# Fitting an antibody to a MazG-like protein

A histidine at the start of a helix, just past a short acidic loop, was the landmark of this site. The target was the NTP pyrophosphohydrolase MazG putative catalytic core domain-containing protein from unclassified Candidatus Omnitrophota, and the binder was an antibody Fv. All structures and outcomes here were predicted by computer, with no experimental check.

Target sequence: MNGYFLSEEAKERIKKIHSSSALYNEKAGKEHNERLLELISHHAGEIKELYDANDRHFLVETGDLAVLCFELMLEHKESIDSIMLKCFDRYDKKLASLLNKEVN

Starting design: VH: QVQLQESGPGLVKPSETLSLTCTVSGGSLTDTAFTWIRQPPGKGLEWIGYIESPDIFGYNPSLKSRVTISVDTSKSQFSLKLSSVTAADTAVYYCATLTYDFYNPGRSIIVWGHGTTVTVSS VL: DIQMTQSPSSVSASVGDRVTITCRASQGIRDKLAWYQQKPGKAPKLLIYAASSLESGVPSRFSGSGSGTDFTLTISSLQPEDFATYYCQQERRLPLTFGQGTKVEIK

Backbone model:
């Protein structure tokens, strides 16, 4: 692990949101993992519809989706930093490969 | 409890700019968007537009270039300007909250102001 | 734009009657529909959101149903304070659009 994805403040805020979200779903009688997956699907659909309608609110929904994805990582007891740094490494390699094919 | 109050001139001359302010009390501006709706005499409701931040807003295409909605968080106010008015713009104007539900994605108009009558007349 | 068509335009009813108002969207809006009550000289008041969810403080005699394009507001037992005009409004796409209204008159 050679770095951090999020500041400590941001990580603490996401942890608090996840704890509050989990408590809310428990009180509503809903399984938290299933609710997160449902919300992720709904927000992704909303982002596309708003973007196609030229409604800049899609940016807010995109931020909401990112928080939901981080909550899902925390729900499965995973490090957000660890997962995101791995994803950055894979994406960088894929893009470098694709750009080298174009040059070569 | 969030409360909204419209203010501004009740009479505007044709071709001039209608300008209204909405004052927000009993709550924070940071967790909701704001919208304007109007109602011509004896008619239904027409959505004018919303603002969430200086870079995130949208206007009814029927009014498009005539509308500007802005927010002043330091004064807990947001405003409507409608340019080049005609008699067709005579209406009661409402400001309202437009709340996006994180848990049920959608936009709902929840808290309404009291309404202010604007008459466009020579 | 999504057009919202309400029926009837008006209804005259007695206290205790069941009143049904319908709203049709010109294209599918899933459950993204709200109902408002407006009394003369007052701002509209939210009754129902997401087609069937009752807003806090709204009497349980109000209910909503439907999804897709066809929606219904029901007042199970009309009360004198329910004299008003009722509007549906779609929440799916901008511009937000309202039905033309249904006036409920108490006999």
């Amino acid at each position: 692990m050679n770095g951090y994805f999020l500041s400590e403040e941001a990580k603490e805020r996401i942890k608090k949101i996840h704890s509050s979200s989990a408590l809310y779903n428990e009180k509503a009688g809903k399984e938290h993992n299933e609710r997160l997956l449902e919300l992720i699907s709904h927000h992704a659909g909303e982002i596309k519809e708003l973007y196609d309608a030229n409604d800049r609110h899609f940016l807010v929904e995109t931020g909401d989706l990112a928080v939901l994805c981080f909550e899902l990582m925390l729900e499965h007891k995973e490090s957000i930093d660890s997962i995101m740094l791995k994803c950055f490494d894979r994406y960088d390699k894929k893009l470098a490969s694709l750009l080298n094919k174009e040059v070569n | 409890q969030v409360q909204l109050q419209e203010s501004g001139p009740g009479l505007v001359k044709p071709s001039e700019t209608l300008s209204l302010t909405c004052t927000v009390s009993g709550g924070s501006l940071t967790d909701t968007a704001f919208t304007w709706i109007r109602q011509p005499p004896g008619k239904g409701l027409e959505w004018i537009g919303y603002i969430e931040s200086p870079d995130i807003f949208g206007y009814n295409p029927s009014l498009k270039s005539r509308v500007t909605i802005s927010v002043d968080t330091s004064k807990s106010q947001f405003s409507l300007k409608l340019s080049s008015v005609t008699a067709a713009d005579t209406a009661v104007y409402y400001c309202a909250t437009l709340t996006y539900d994180f848990y049920n994605p959608g936009r709902s108009i929840i808290v309404w102001g009291h309404g202010t009558t604007v008459t466009v007349s020579s | 734009d999504i057009q919202m068509t309400q029926s009837p335009s008006s209804v005259s009813a007695s206290v205790g009657d069941r009143v049904t108002i319908t709203c049709r969207a010109s294209q599918g809006i899933r459950d993204k529909l709200a109902w408002y009550q407006q009394k003369p000289g007052k701002a509209p008041k939210l009754l129902i959101y997401a087609a069937s969810s009752l807003e806090s403080g709204v009497p349980s005699r109000f209910s909503g149903s439907g999804s897709g394009t066809d929606f219904t507001l029901t007042i199970s037992s009309l009360q004198p304070e329910d004299f008003a005009t009722y509007y549906c409004q779609q929440e799916r796409r901008l511009p937000l659009t309202f039905g033309q209204g249904t006036k409920v008159e108490i006999k």

Numbering is sequential along each chain. Antibody residues are marked VH or VL, and all others belong to the target. At the start, VH loops surrounded that histidine, His57, and reached across the neighboring helices, while VL met Glu46, Glu49 and Asp55.

## 1. VH Asp55 to Glu, VH Tyr100 to Phe, VL Arg30 to His

VH Asp55 made a backbone hydrogen bond to Arg56, VH Tyr100 rested against His57, and VL Arg30 formed salt bridges with Glu46 and Glu49. According to the structural model, the three mutations decreased binding, so the starting design remained the running best. No reliable pose emerged. Trading arginine for a mostly neutral histidine may have hurt, but no mutation could be singled out.

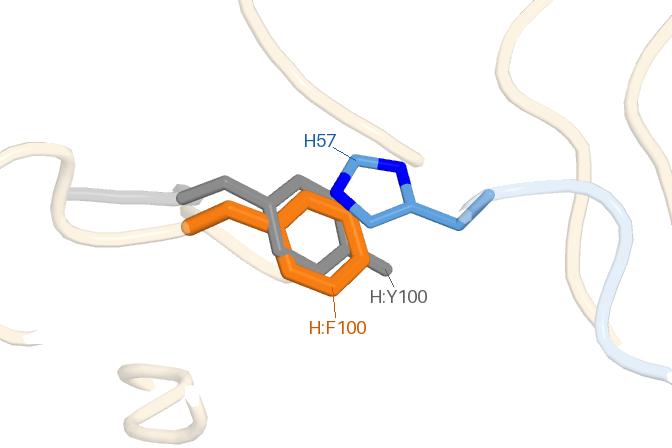
VH Tyr100 to Phe beside His57, with the old side chain gray, the new one orange and target residues blue. Only one of the repeated predictions is pictured each time, with dashes for its possible hydrogen bonds; the description keeps to bonds found in a majority of the models.

## 2. VL Leu94 to Tyr

VL Leu94, in CDR-L3, lay against Asp55 in the target's loop. The change to tyrosine lowered predicted affinity and was dropped. The model could not place this antibody with confidence; perhaps the ring was too bulky for the spot.

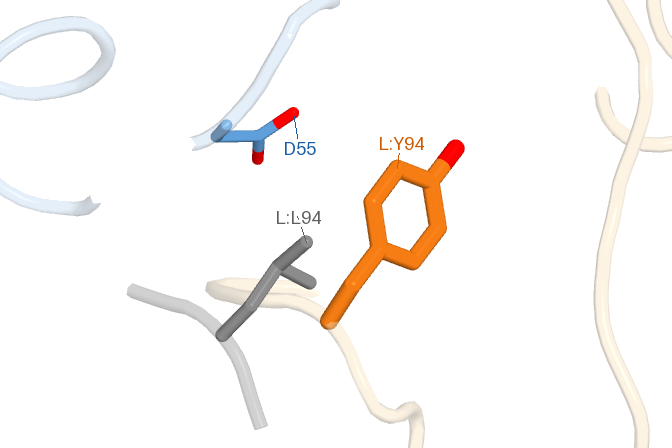
VL Leu94 to Tyr near the target's Asp55.

## 3. VH Ala33 to Arg, VH Asp55 to Ser, VH Tyr103 to Phe

VH Ala33, in CDR-H1, had no lasting contact, and VH Asp55 bonded to Arg56 through its backbone. VH Tyr103 touched Tyr24 and Leu39 and made a backbone hydrogen bond to Arg35. The computed outcome was an improvement, and all three mutations entered the running best.

VH Arg33 leaned on His57 and formed a salt bridge with Asp55, while VH Arg107 lost its own. VH Ser55 kept the backbone bond, and VH Phe103 kept the packing but not the bond to Arg35. VL Arg93 gained a hydrogen bond to the Asp52 backbone, and VL Arg30 let go of Glu46. A better-placed partner for the target's Asp55 was a plausible explanation, though the credit belonged to the set.

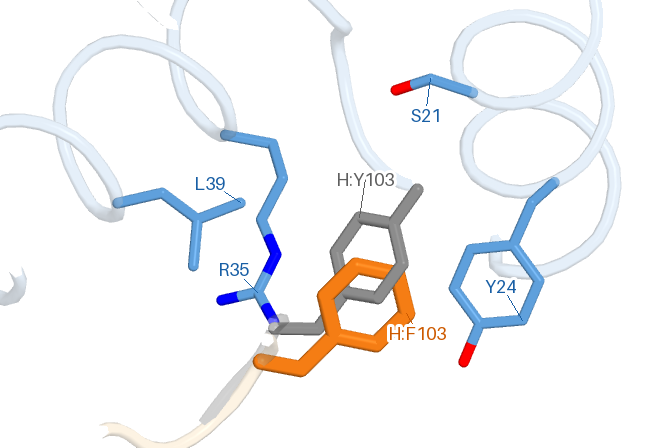
VH Tyr103 to Phe among the target's Ser21, Tyr24, Arg35 and Leu39.

## 4. VH Thr30 to Ile

VH Thr30 sat in CDR-H1 without a steady hold on the target. In the model, isoleucine increased binding, and it was carried forward. It made no lasting contact either, so the contacts left the gain unexplained.

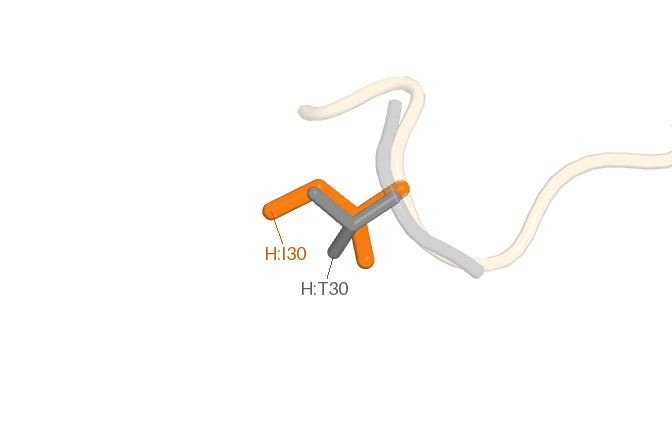
VH Thr30 to Ile, with no target residue close enough to be drawn.

## 5. VH Tyr50 to His, VH Glu52 to Leu, VL Arg93 to Thr

VH Tyr50 touched Asp55 and hydrogen-bonded to it and to the His57 backbone. VH Glu52 bonded to His57, and VL Arg93 bonded to the Asp52 backbone while touching Ala53. Together, the changes sharply reduced predicted affinity and were discarded. No trustworthy pose remained, probably because several polar contacts around one short stretch were disturbed at once.

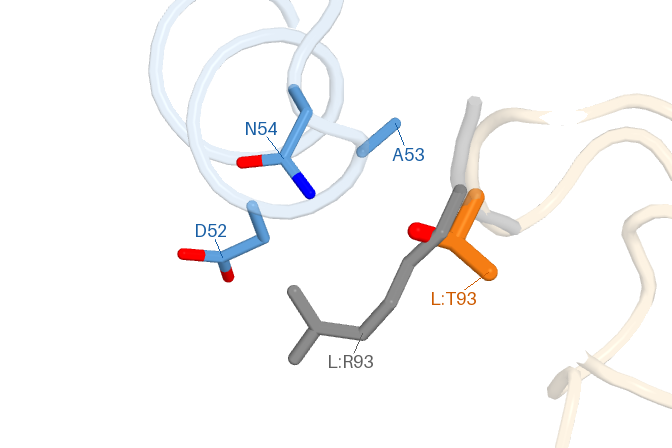
VL Arg93 to Thr beside the target's Asp52, Ala53 and Asn54.

## 6. VH Ile56 to Asp

VH Ile56, in CDR-H2, packed against Arg56. The modelled outcome of aspartate here was a large loss, and isoleucine stayed. The pose was uncertain. An acid beside an arginine can look attractive, but arginine also has a long hydrocarbon stem, and this position probably needed nonpolar contact.

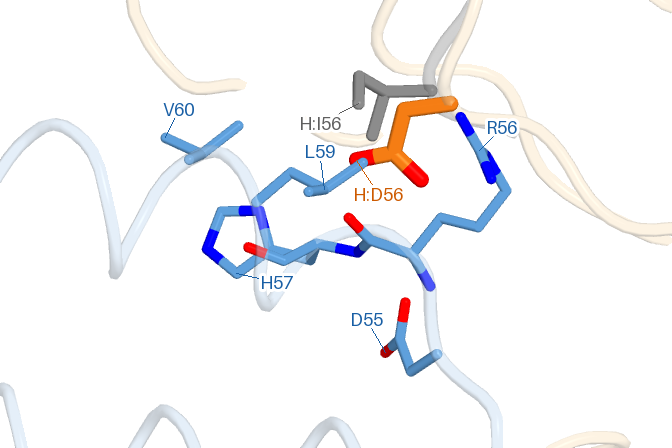
VH Ile56 to Asp, laid onto the earlier design's pose, near the target's Asp55, Arg56, His57, Leu59 and Val60.

## 7. VL Leu94 to Arg

In the running best, VL Leu94 touched Asp55 and shared a backbone-to-backbone hydrogen bond with Ala53. According to the model, arginine greatly decreased binding, so it was rejected.

It kept both contacts and even added a salt bridge to Asp55, so the contacts alone did not explain the loss. Since tyrosine had also fared poorly, the position may have preferred a compact, nonpolar side chain.

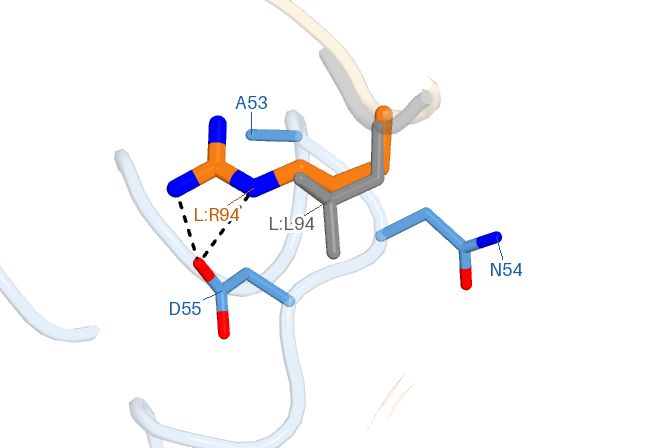
VL Leu94 to Arg beside the target's Ala53, Asn54 and Asp55.

## 8. VH Tyr100 to Lys

VH Tyr100 set its ring against His57 from CDR-H3. The change to lysine cut predicted affinity steeply and was not kept.

The lysine formed salt bridges with Glu46 and Glu61, VL Lys32 also paired with Glu46, and VH Phe103 gained a backbone bond to Arg35. However, the ring contact with His57 disappeared, VH Arg33 lost Asp55, and VH Phe102 lost its hold on His43. The new charge pairs apparently could not make up for that disruption.

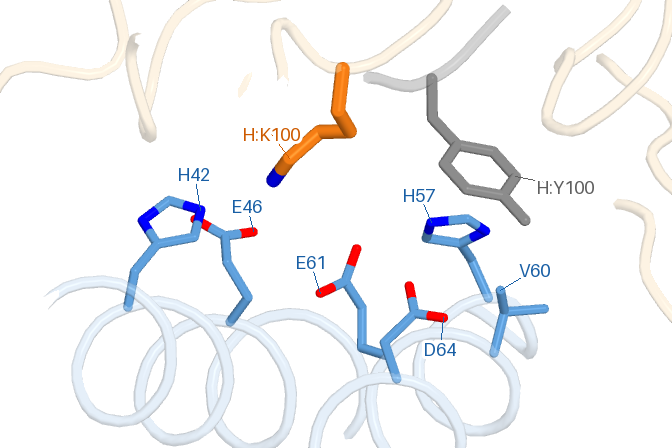
VH Tyr100 to Lys among the target's His42, Glu46, His57, Val60, Glu61 and Asp64.

## 9. VL Arg30 to Lys

VL Arg30, in CDR-L1, still formed a salt bridge with Glu49. With lysine, predicted engagement was essentially unchanged, and the running best kept arginine. Lysine made the same bridge, suggesting that the charge mattered more than the shape of the group carrying it.

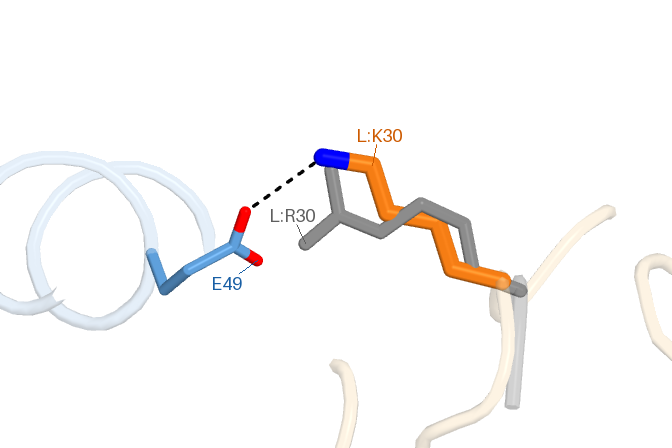
VL Arg30 to Lys facing the target's Glu49.

## 10. VH Phe103 to Met, VL Arg30 to Pro, VL Arg92 to Tyr

VH Phe103 lay on Tyr24 and Leu39, and VL Arg30 paired with Glu49. VL Arg92 now only grazed Glu49, Asp52 and Ala53. The model predicted that these mutations decreased binding, and none was retained.

VH Met103 preserved the packing and bonded to Arg35 through its backbone, but VL Pro30 had no stable contact and VL Tyr92 merely brushed Ala53. VH Tyr100 picked up Val60, Glu61 and Asp64, while VH Arg33 lost Asp55 and VH Phe102 lost packing on His43 and Asp64. Removing two positive charges near an acidic surface was one likely cost.

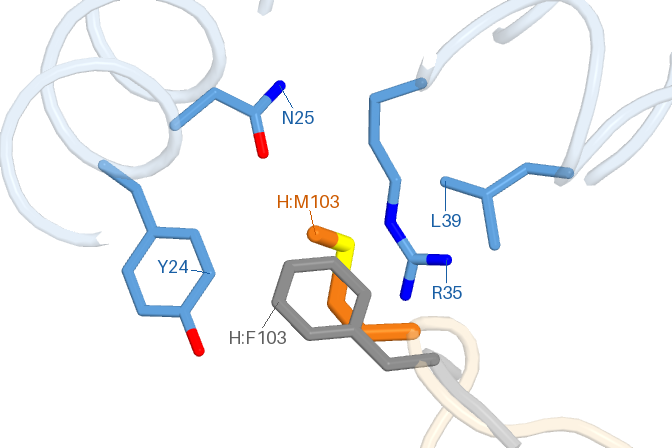
VH Phe103 to Met near the target's Tyr24, Asn25, Arg35 and Leu39.

## 11. VL Arg92 to His

VL Arg92 made only glancing contact with Glu49, Asp52 and Ala53. Histidine reduced computed affinity and was set aside. It just skimmed Glu49; elsewhere, VL Lys32 paired with Glu46 and VH Tyr50 lost its packing on Asp55. Arginine may have helped through longer-range attraction to the acids, which the tyrosine tried earlier would also have lacked.

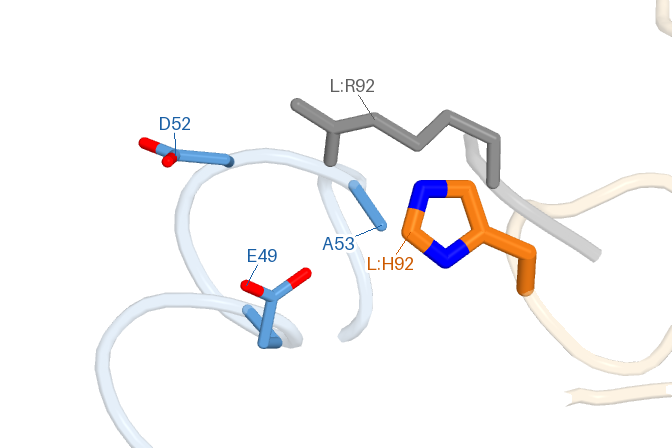
VL Arg92 to His near the target's Glu49, Asp52 and Ala53.

## 12. VH Glu52 to Ala, VH Tyr100 to Arg, VH Phe103 to Met

VH Glu52 and VH Tyr100 both engaged His57, while VH Phe103 covered Tyr24 and Leu39. The predicted outcome was a heavy loss, and the running best stood. The model found no dependable pose. Replacing two partners of His57 was the likeliest cause, although the mutations were not separated.

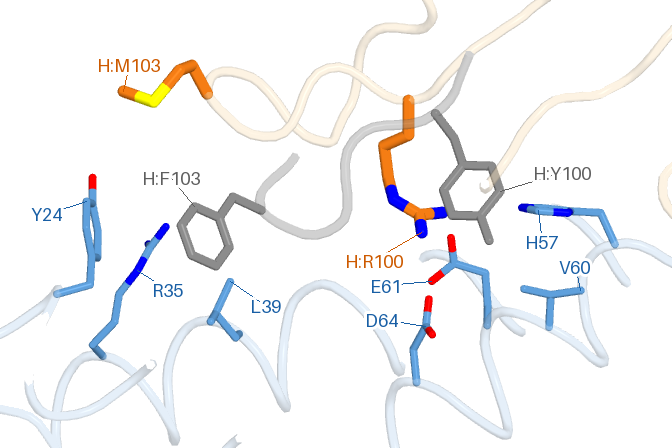
VH Phe103 to Met and VH Tyr100 to Arg, laid onto the earlier design's pose, with the target's Tyr24, Arg35, Leu39, His57, Val60, Glu61 and Asp64.

## 13. VL Arg30 to Ile

VL Arg30 reached across to pair with Glu49. According to the model, isoleucine decreased binding markedly, so arginine stayed. Isoleucine found no steady contact, and VL Arg93 lost its bond to the Asp52 backbone. Alongside the tolerated lysine and the losses in designs containing histidine or proline, this pointed to a need for positive charge.

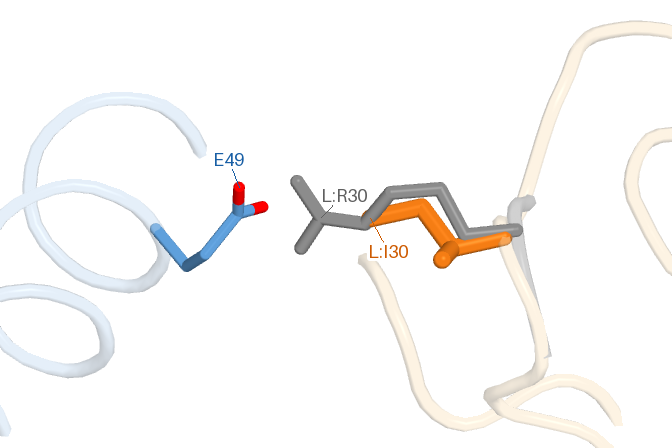
VL Arg30 to Ile near the target's Glu49, with the old binder laid onto the new pose.

## 14. VH Ile109 to Thr

VH Ile109, late in CDR-H3, had no persistent target contact. The change to threonine raised predicted affinity and joined the running best.

Threonine made no steady contact either. VH Tyr50 gained a hydrogen bond to the Arg56 backbone and stopped packing on Asp55, while VH Glu52 settled against His57. The benefit was probably indirect, perhaps through the way the loops sat.

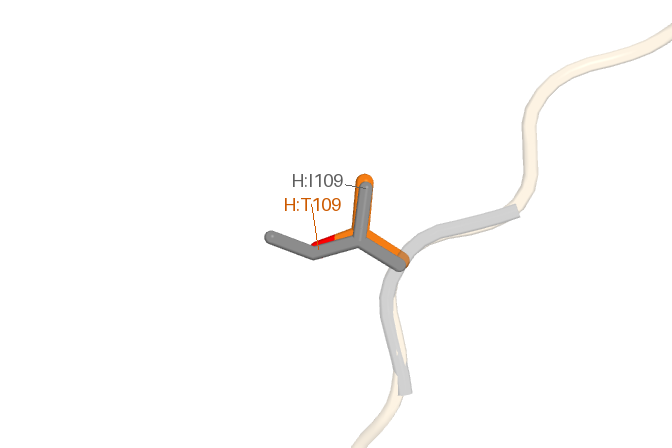
VH Ile109 to Thr, with no target residue near enough to be shown.

## 15. VH Arg33 to Ala, VH Phe103 to Tyr, VH Thr109 to Ile

VH Arg33 paired with Asp55, VH Phe103 touched Tyr24 and Leu39, and VH Thr109 had no regular contact. The computed outcome of restoring these three starting residues was a large loss, and the running best was kept.

Neither VH Ala33 nor VH Ile109 held the target. VH Tyr103 kept its packing and added hydrogen bonds to Ser21 and Arg35, VH Tyr100 gained Glu61 and Asp64, and VH Tyr50 switched its backbone partner from Arg56 to His57. VL Lys32 lost a salt bridge to Glu49, and VL Arg93 left Ala53. Giving up the Asp55 bridge and the helpful threonine probably outweighed the added contacts.

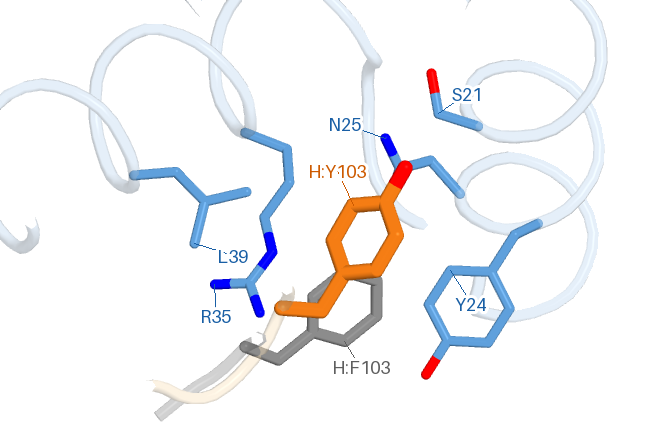
VH Phe103 to Tyr among the target's Ser21, Tyr24, Asn25, Arg35 and Leu39.

## What this target wants from a binder

Design 14 was the best overall, with a confidently modelled interface and far better predicted binding than the start. Its mutations were all in VH: Thr30 to Ile, Ala33 to Arg, Asp55 to Ser, Tyr103 to Phe and Ile109 to Thr.

Final design: VH: QVQLQESGPGLVKPSETLSLTCTVSGGSLIDTRFTWIRQPPGKGLEWIGYIESPSIFGYNPSLKSRVTISVDTSKSQFSLKLSSVTAADTAVYYCATLTYDFFNPGRSTIVWGHGTTVTVSS VL: DIQMTQSPSSVSASVGDRVTITCRASQGIRDKLAWYQQKPGKAPKLLIYAASSLESGVPSRFSGSGSGTDFTLTISSLQPEDFATYYCQQERRLPLTFGQGTKVEIK

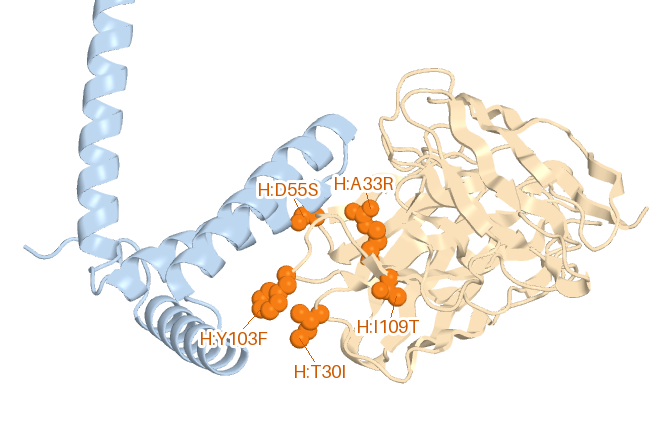
The whole final complex, with the target pale blue, the binder pale orange and side chains that differ from the start as orange spheres.

The predictions favored a close fit around Asp55, Arg56 and His57. VH Arg33 supplied positive charge, VH Tyr50 and VH Glu52 hydrogen bonds, VH Tyr100 an aromatic ring, and VH Ile56 and VL Leu94 compact nonpolar surfaces. On the helices, VH Phe102 covered His43, Asp64 and Leu68, VH Phe103 covered Tyr24 and Leu39, and VH Pro105 lay on His42, His43 and Glu46, though none of these three was tested alone.

Near Glu49, the model favored positive charge: arginine or lysine at VL 30, supported by VL Lys32, and arginine at VL 92. VH Ile30 and VH Thr109 helped without steady contact. The predictions argued against removing those VL charges, enlarging VL Leu94, or putting a charge at VH 56, VH 100 or VL 94, even where it offered a new salt bridge.